# Substitutions in a nanobody against a DUF6984 domain-containing protein

The surface that this nanobody covers on its target, a DUF6984 domain-containing protein from Thalassospira alkalitolerans, is built from β-strands and adjoining loops. An exposed tryptophan lies among valine, leucine and threonine side chains, with acidic residues nearby. The structures and binding effects described here may be plausible, but all are computed and none has been measured.

Target sequence: MRQIKESEKRIIEALSKVANISIDIITGQKVWEINPEMGSIRSKSCRKEQPVKAISTCEYTDTDGTPVVVTLLLTEDGFFGELDFWKVTDEPIIGDHPSISSLKNFIKI

Starting nanobody: QVQLQESGGGLVQSGGSLRLSCAASRNISNFRYFGWYRQAPGNQRELVASIALIGITYYVDSVKGRFTISRDIAENTVYLQMNSLNPEDTAVYYCKGYDPDDEDRETYWGKGTQVTVSS

Here is the predicted structure of the unmutated complex.
Amino acid sequence: MRQIKESEKRIIEALSKVANISIDIITGQKVWEINPEMGSIRSKSCRKEQPVKAISTCEYTDTDGTPVVVTLLLTEDGFFGELDFWKVTDEPIIGDHPSISSLKNFIKI
Amino acid sequence: QVQLQESGGGLVQSGGSLRLSCAASRNISNFRYFGWYRQAPGNQRELVASIALIGITYYVDSVKGRFTISRDIAENTVYLQMNSLNPEDTAVYYCKGYDPDDEDRETYWGKGTQVTVSS
Repeated sequence: MRQIKESEKRIIEALSKVANISIDIITGQKVWEINPEMGSIRSKSCRKEQPVKAISTCEYTDTDGTPVVVTLLLTEDGFFGELDFWKVTDEPIIGDHPSISSLKNFIKI
Repeated sequence: QVQLQESGGGLVQSGGSLRLSCAASRNISNFRYFGWYRQAPGNQRELVASIALIGITYYVDSVKGRFTISRDIAENTVYLQMNSLNPEDTAVYYCKGYDPDDEDRETYWGKGTQVTVSS
């Protein structure tokens, strides 16, 4: 368990904007790293078994040219639940978190 | 417990078509994404195509324009339509489902279905 990174906060903010939702990420927000190979995270207060709902997605390209799908999911109460990274080949993500300008193909769910 | 079961494989002539099905034992809307993979003898299992729950699709270059992945939520089934088949497509094809919220496991694999493309 660690503090949320600024790169993760910026991605969450970009994805929440697409869904017309304002999500408050508190200072020092703690997260669980639920998939180290991909870098997916859950809010400290959102246990693995708690339901989350996808609200928006986008994608970017990993350093090896492979697409990564990024999904923002909220708790039932509308708080930050999970930020999911999925490299479409199921291989580990090589590069660091993308810049906001490299995010593309935003979709509201 | 989730089961994934592939069907639709078989022997087909070069240039022919097959449609593979992957039936899930529960609502596929709980899965974040699905993938079709294949493995020829002596090779590693490789991705063929993948689909996110929301419908975003990805194809490896060797199958683009020939294969189409789709899903039918009402039937709890994921499909792979395979057109213009050639002998290099011969392999066992596997369906994979990813549900990160499952208490038991996050990744589910089917048992595979053989596709053989004759010249």

Residues are numbered sequentially along each chain, not by an antibody scheme. At the start, binder Tyr33 and Ser50 rest against target Trp86, and binder Arg32 and Lys96 pair with target carboxylates. Each design is made from the best one so far, the incumbent, and compared with it.

1. S50Y puts a large aromatic ring in place of a CDR2 serine that lies against target Trp86. The substitution is predicted to destabilize the complex. The nanobody cannot be placed on the target with confidence, so there are no new contacts to interpret, though a shortage of room is a reasonable guess.

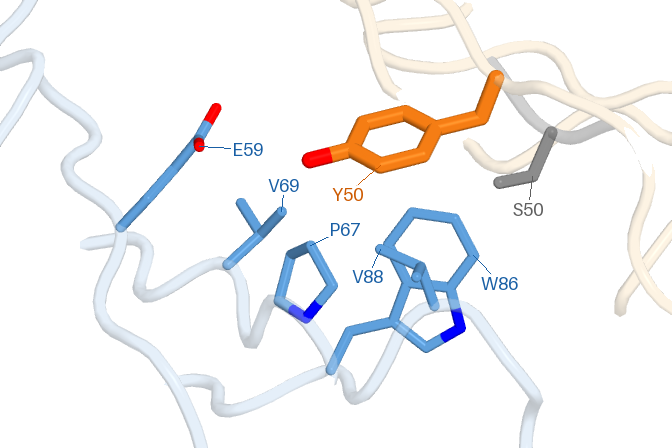
S50Y is shown with the old side chain in gray, the new one in orange, and target Glu59, Pro67, Val69, Trp86 and Val88 in blue. These views use one predicted model apiece and draw its polar contacts as dashes; the text follows the consensus of the predictions, so the two can differ.

2. R32Y replaces a CDR1 arginine that contacts target Leu73 and forms salt bridges with target Glu82 and Asp84. This is expected to reduce affinity. No reliable pose emerges, but an uncharged tyrosine cannot form those salt bridges, which may account for the loss.

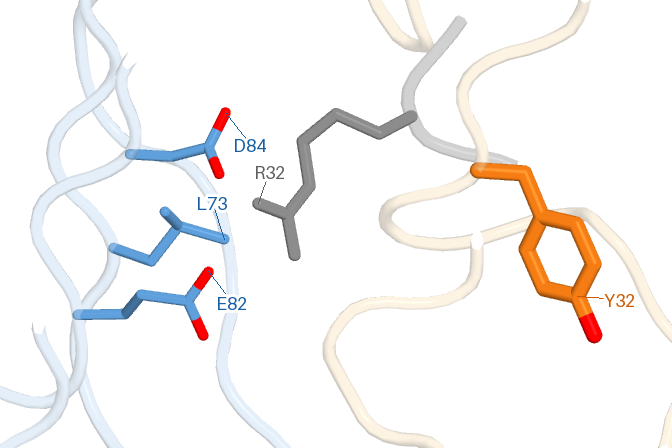
R32Y is shown with target Leu73, Glu82 and Asp84.

3. A52T gives a branched, hydroxyl-bearing side chain to a CDR2 position where alanine only grazes target Trp86. The change is predicted to be neutral, and the starting nanobody remains the incumbent. The modelled arrangement is too uncertain to say what threonine touches.

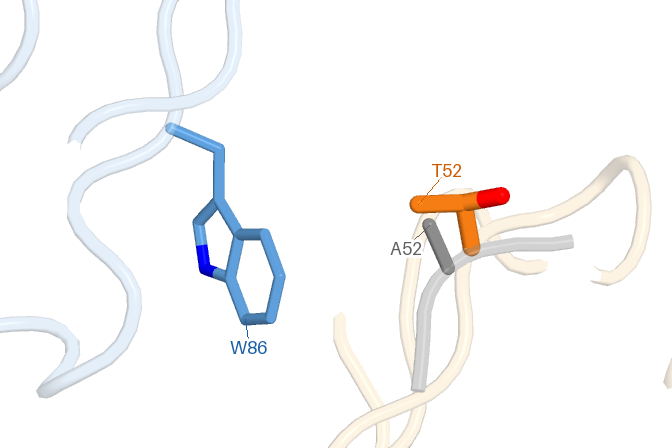
A52T is shown beside target Trp86.

4. A52N tries an amide in place of the same alanine at the edge of target Trp86. It is predicted to stabilize the complex greatly, and this design becomes the incumbent. Binder Asn52 makes fuller contact with the tryptophan. Elsewhere, CDR3 residues Tyr98 and Pro100 gain contacts with target Asn35 and Ile34, respectively, while binder Arg32 loses its salt bridge to target Asp84. Since threonine offers no such gain, asparagine's particular shape may help the whole nanobody settle differently.

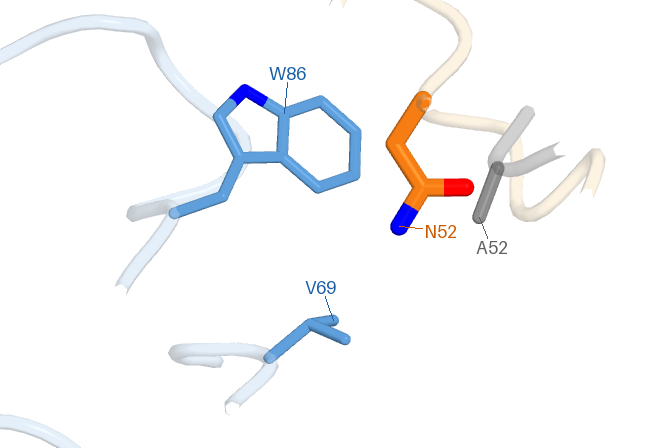
A52N is shown with target Val69 and Trp86.

5. D102W exchanges a CDR3 aspartate, whose backbone hydrogen-bonds to target Lys48, for tryptophan. Affinity is expected to stay about the same, and the substitution is not kept. The new residue only brushes the lysine, so its large ring probably finds little surface to bury.

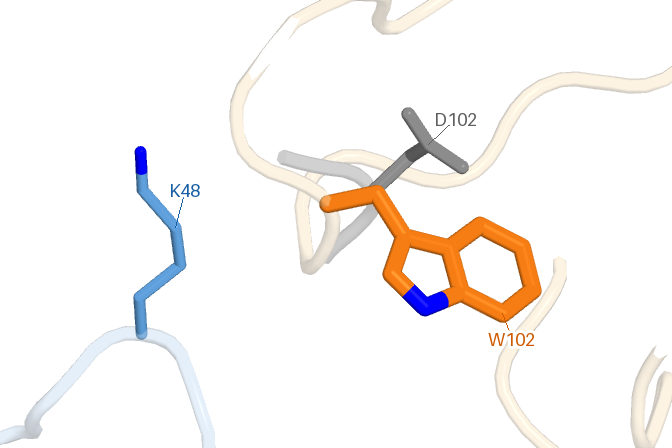
D102W is shown beside target Lys48.

6. S50L replaces the serine that, in the incumbent, touches target Trp86 and hydrogen-bonds to the backbone of target Val88. The substitution is predicted to be strongly deleterious, and no dependable pose is found. With both tyrosine and leucine disfavored, the likely lesson is that this spot suits a small side chain whose hydroxyl can reach the target backbone.

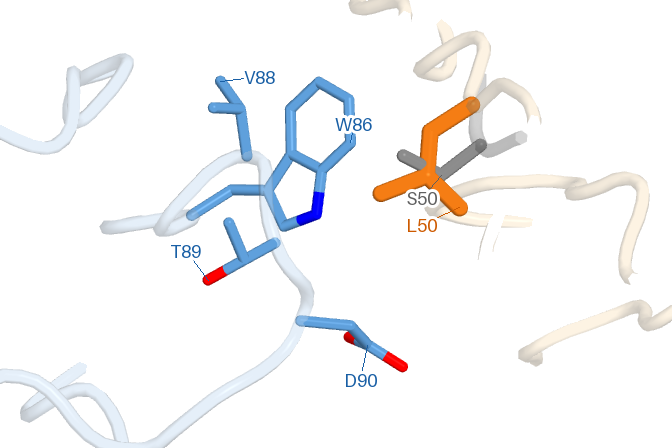
S50L is shown with target Trp86, Val88, Thr89 and Asp90.

7. D101L removes a CDR3 aspartate that forms a salt bridge with target Arg42 and also sits near the like charge of target Glu82. The change is expected to enhance affinity greatly and is carried forward. Leucine lies against target Arg42. Shedding the repulsion, along with the cost of stripping water from a carboxylate, probably outweighs the lost salt bridge.

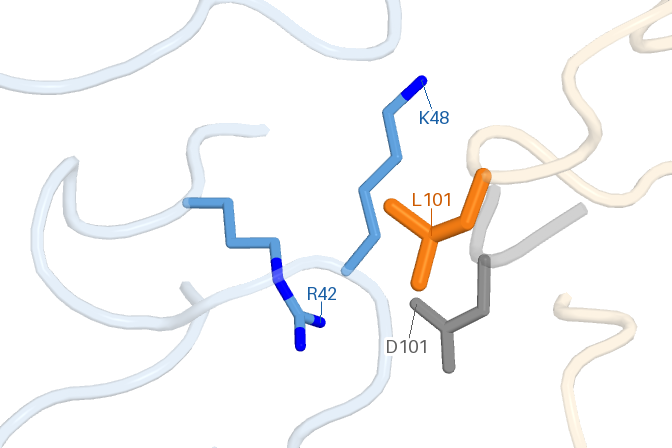
D101L is shown with target Arg42 and Lys48.

8. Y33M/L53F/Y58F alters CDR1 and CDR2 together. Binder Tyr33 contacts target Trp86 and hydrogen-bonds to the backbone of target Phe85, binder Leu53 touches target Leu73, and binder Tyr58 covers target Val88 and Thr89. The combination is predicted to be beneficial and becomes the incumbent. Binder Met33 meets target Trp86 and Asp90, binder Phe53 spans target Thr71, Leu73 and Asp84, and binder Phe58 keeps the tyrosine's partners. Binder Ile54 also reaches target Thr71, while framework Tyr37 loses its hydrogen bond to target Asp90. Broader packing may explain the gain, but this design alone cannot assign it to any one substitution.

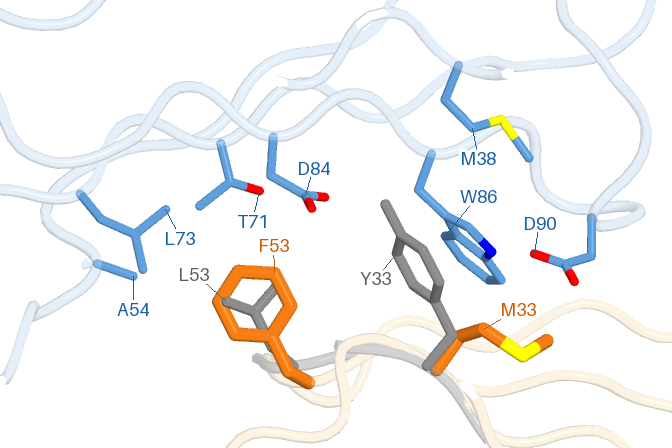
Y33M and L53F are shown with target residues including Thr71, Leu73, Asp84, Trp86 and Asp90.

9. R32H/I56L/E103M touches every CDR. Binder Arg32 pairs with target Glu82 close to the like charge of target Arg42, binder Ile56 contacts target Val69 and Trp86, and binder Glu103 forms a salt bridge with target Lys48. Together the changes are predicted to destabilize the complex severely. Histidine makes only a hydrogen bond to target Glu82, leucine loses the tryptophan, and methionine hardly reaches the lysine. Binder Leu101 gains target Ile34, but binder Ile54 leaves target Thr71. Lost salt bridges and thinner packing could both contribute.

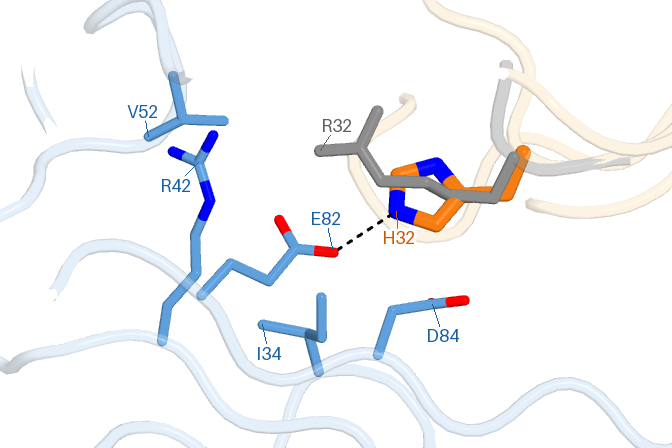
R32H is shown with target Ile34, Arg42, Val52, Glu82 and Asp84.

10. L101Y replaces the leucine that rests against target Arg42 and Lys48 and hydrogen-bonds to that lysine through its backbone. The substitution is predicted to be neutral, so leucine stays. Tyrosine preserves these contacts, reaches target Ile34 and adds hydrogen bonds to target Arg42 and Glu82. The added bonds may simply replace ones these polar groups would otherwise make with water.

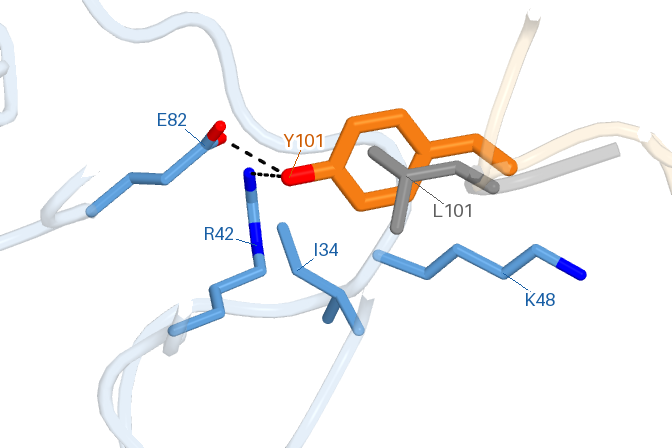
L101Y is shown with target Ile34, Arg42, Lys48 and Glu82.

11. K96Y swaps the CDR3 lysine that forms a salt bridge with target Asp90 for an aromatic residue. This is expected to reduce affinity. Tyrosine makes only marginal contact with the aspartate, and apparently offers nothing to make up for the charge pair.

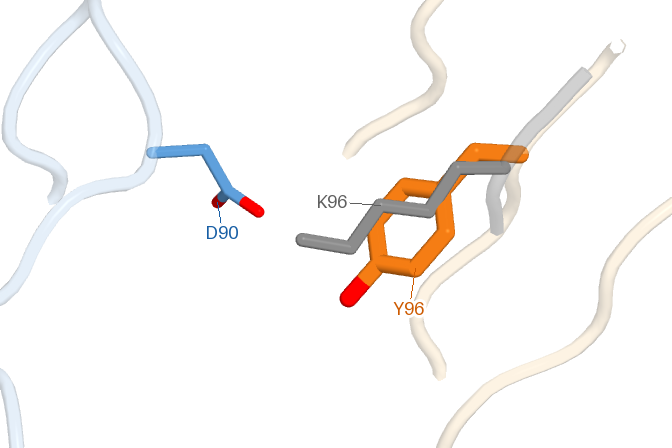
K96Y is shown beside target Asp90.

12. K96H puts histidine in place of the same lysine opposite target Asp90. It too is predicted to be deleterious. Histidine scarcely meets the aspartate, being shorter than lysine and mostly uncharged at neutral pH. Both replacements suggest that the position needs a positive charge with enough reach.

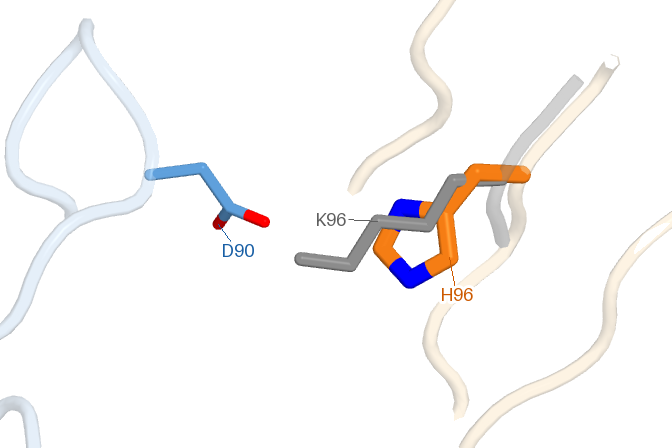
K96H is shown beside target Asp90.

13. F53I trades the CDR2 ring lying across target Thr71, Leu73 and Asp84 for a branched aliphatic side chain. A large loss of affinity is predicted. Isoleucine retains only a faint contact with target Leu73. Binder Met33 also loses target Trp86 and binder Ile54 loses target Thr71, although binder Tyr37 regains its bond to target Asp90. Hydrophobicity alone seems insufficient here: the broad ring probably helps seat its neighbors as well.

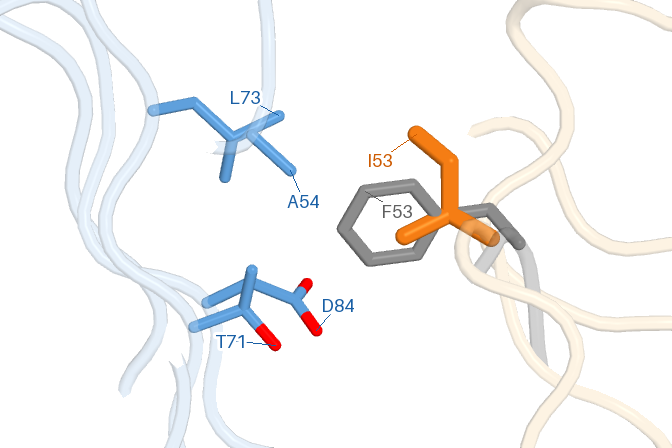
F53I is shown with target Ala54, Thr71, Leu73 and Asp84.

14. R32K/N52Y/I56L changes the arginine paired with target Glu82, the asparagine against target Trp86, and the isoleucine touching target Val69 and Trp86. The set is predicted to destabilize the complex. Lysine keeps the salt bridge and touches target Asp84, while tyrosine contacts target Val69 and Trp86 and hydrogen-bonds to target Thr71 and Asp84. However, binder Leu56 and Met33 are off the tryptophan, binder Phe53 loses target Asp84, and binder Ile54 loses target Thr71. The new contacts may come at the expense of existing ones, though no single substitution can be blamed.

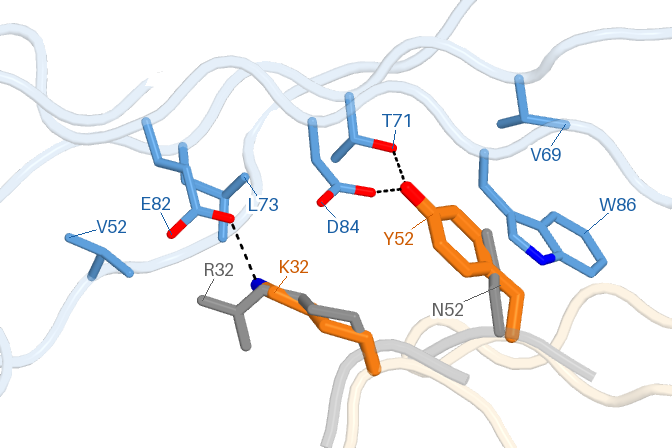
R32K and N52Y are shown with target residues including Val69, Thr71, Glu82, Asp84 and Trp86.

15. Y98N shortens a CDR3 tyrosine that lies against target Asn35 and hydrogen-bonds both to it and to the backbone of target Ile34. The substitution is predicted to be deleterious. Asparagine bonds to target Asp90 instead. Some contacts form elsewhere, including a salt bridge from binder Arg32 to target Asp84, but binder Phe53 loses target Thr71 and binder Ile54 loses target Thr57 and Ile109. Without the ring, the nanobody seems to shift away from its CDR2 packing.

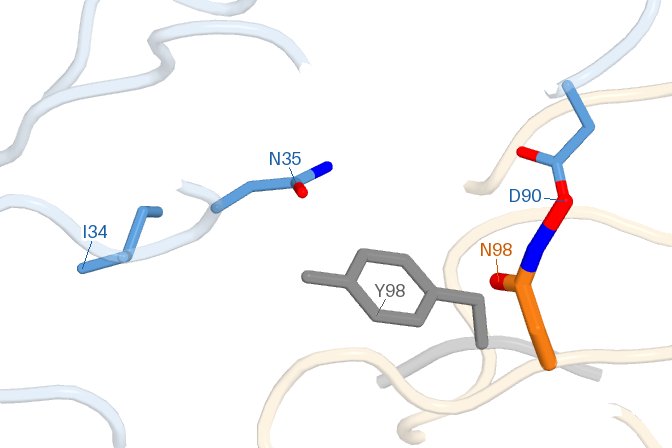
Y98N is shown with target Ile34, Asn35 and Asp90.

16. L101D restores the original aspartate where leucine contacts target Arg42 and Lys48. The reversal is expected to reduce affinity sharply. Aspartate now forms a salt bridge with target Lys48, and binder Arg32 regains one with target Asp84, yet binder Tyr98 and Pro100 lose their packing against target Asn35 and Ile34. As in design 7, nonpolar contact appears to be worth more here than a charge pair.

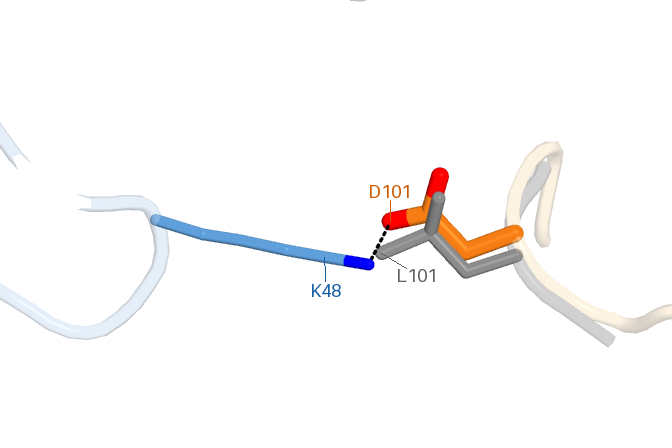
L101D is shown beside target Lys48, with the old binder laid onto the new pose.

17. L101Q replaces that leucine, beside target Arg42 and Lys48, with a polar but uncharged residue. This is predicted to destabilize the complex, though less than aspartate does. Glutamine touches the lysine and hydrogen-bonds to its backbone, but loses the arginine. Negative charge is therefore probably not the only problem, since leucine and tyrosine both offer a hydrophobic surface to target Arg42.

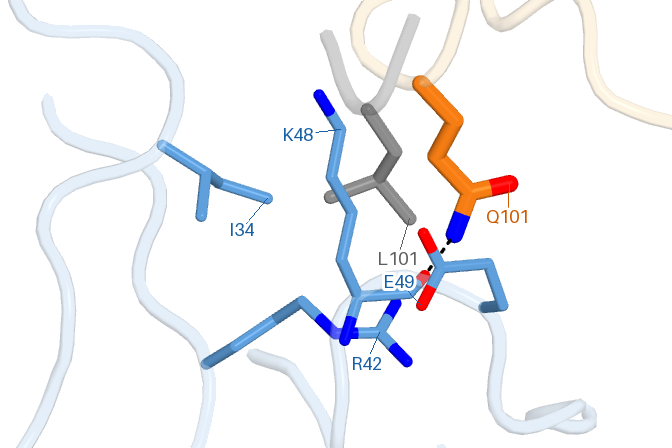
L101Q is shown with target Ile34, Arg42, Lys48 and Glu49.

18. Y98F removes just the hydroxyl from the tyrosine that hydrogen-bonds to target Ile34 and Asn35. The change is predicted to be neutral, and the incumbent stands. Phenylalanine gives up the hydrogen bonds but still lies against target Asn35. Read alongside design 15, this suggests that the ring matters more than its hydroxyl.

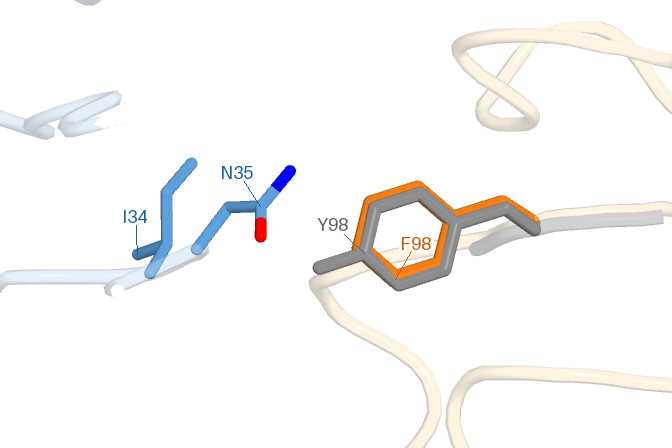
Y98F is shown with target Ile34 and Asn35.

The best overall is design 8, which carries Y33M/A52N/L53F/Y58F/D101L. Its interface is modelled with confidence, and it is predicted to form a far more stable complex than the starting nanobody.

Final nanobody: QVQLQESGGGLVQSGGSLRLSCAASRNISNFRMFGWYRQAPGNQRELVASINFIGITFYVDSVKGRFTISRDIAENTVYLQMNSLNPEDTAVYYCKGYDPLDEDRETYWGKGTQVTVSS

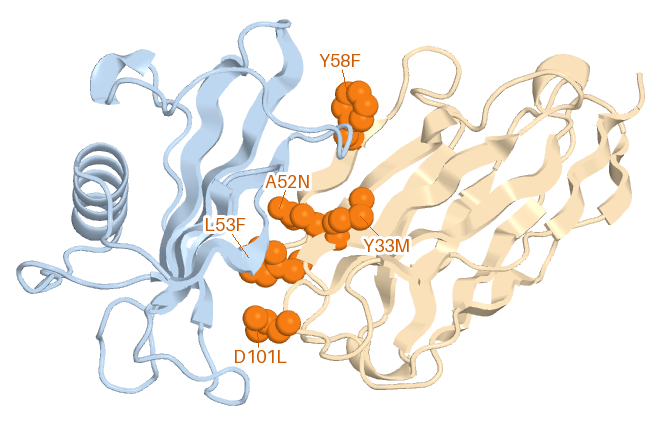
The whole final complex is shown with the target in pale blue, the binder in pale orange, and the side chains that differ from the start as orange spheres.

The predictions favor a binder that fits closely around target Trp86, with a small serine at position 50 and asparagine at 52. Binder Met33 and Ile56 complete that enclosure and binder Phe58 covers the adjoining target loop, although none of these three is tested alone. Over target Thr71, Leu73 and Asp84, binder position 53 favors a broad aromatic ring. In CDR3, the preference is for an aromatic ring at 98 against target Asn35, and for leucine or tyrosine at 101 against target Arg42 and Lys48.

Positive charge is favored at binder position 96, opposite target Asp90, and probably at 32, opposite target Glu82. The changes to avoid in the binder are bulk at 50, loss of those positive charges, loss of the rings at 53 and 98, and aspartate or glutamine at 101. Extra hydrogen bonds alone bring little predicted benefit, and new contacts tend to be disfavored when they cost existing packing.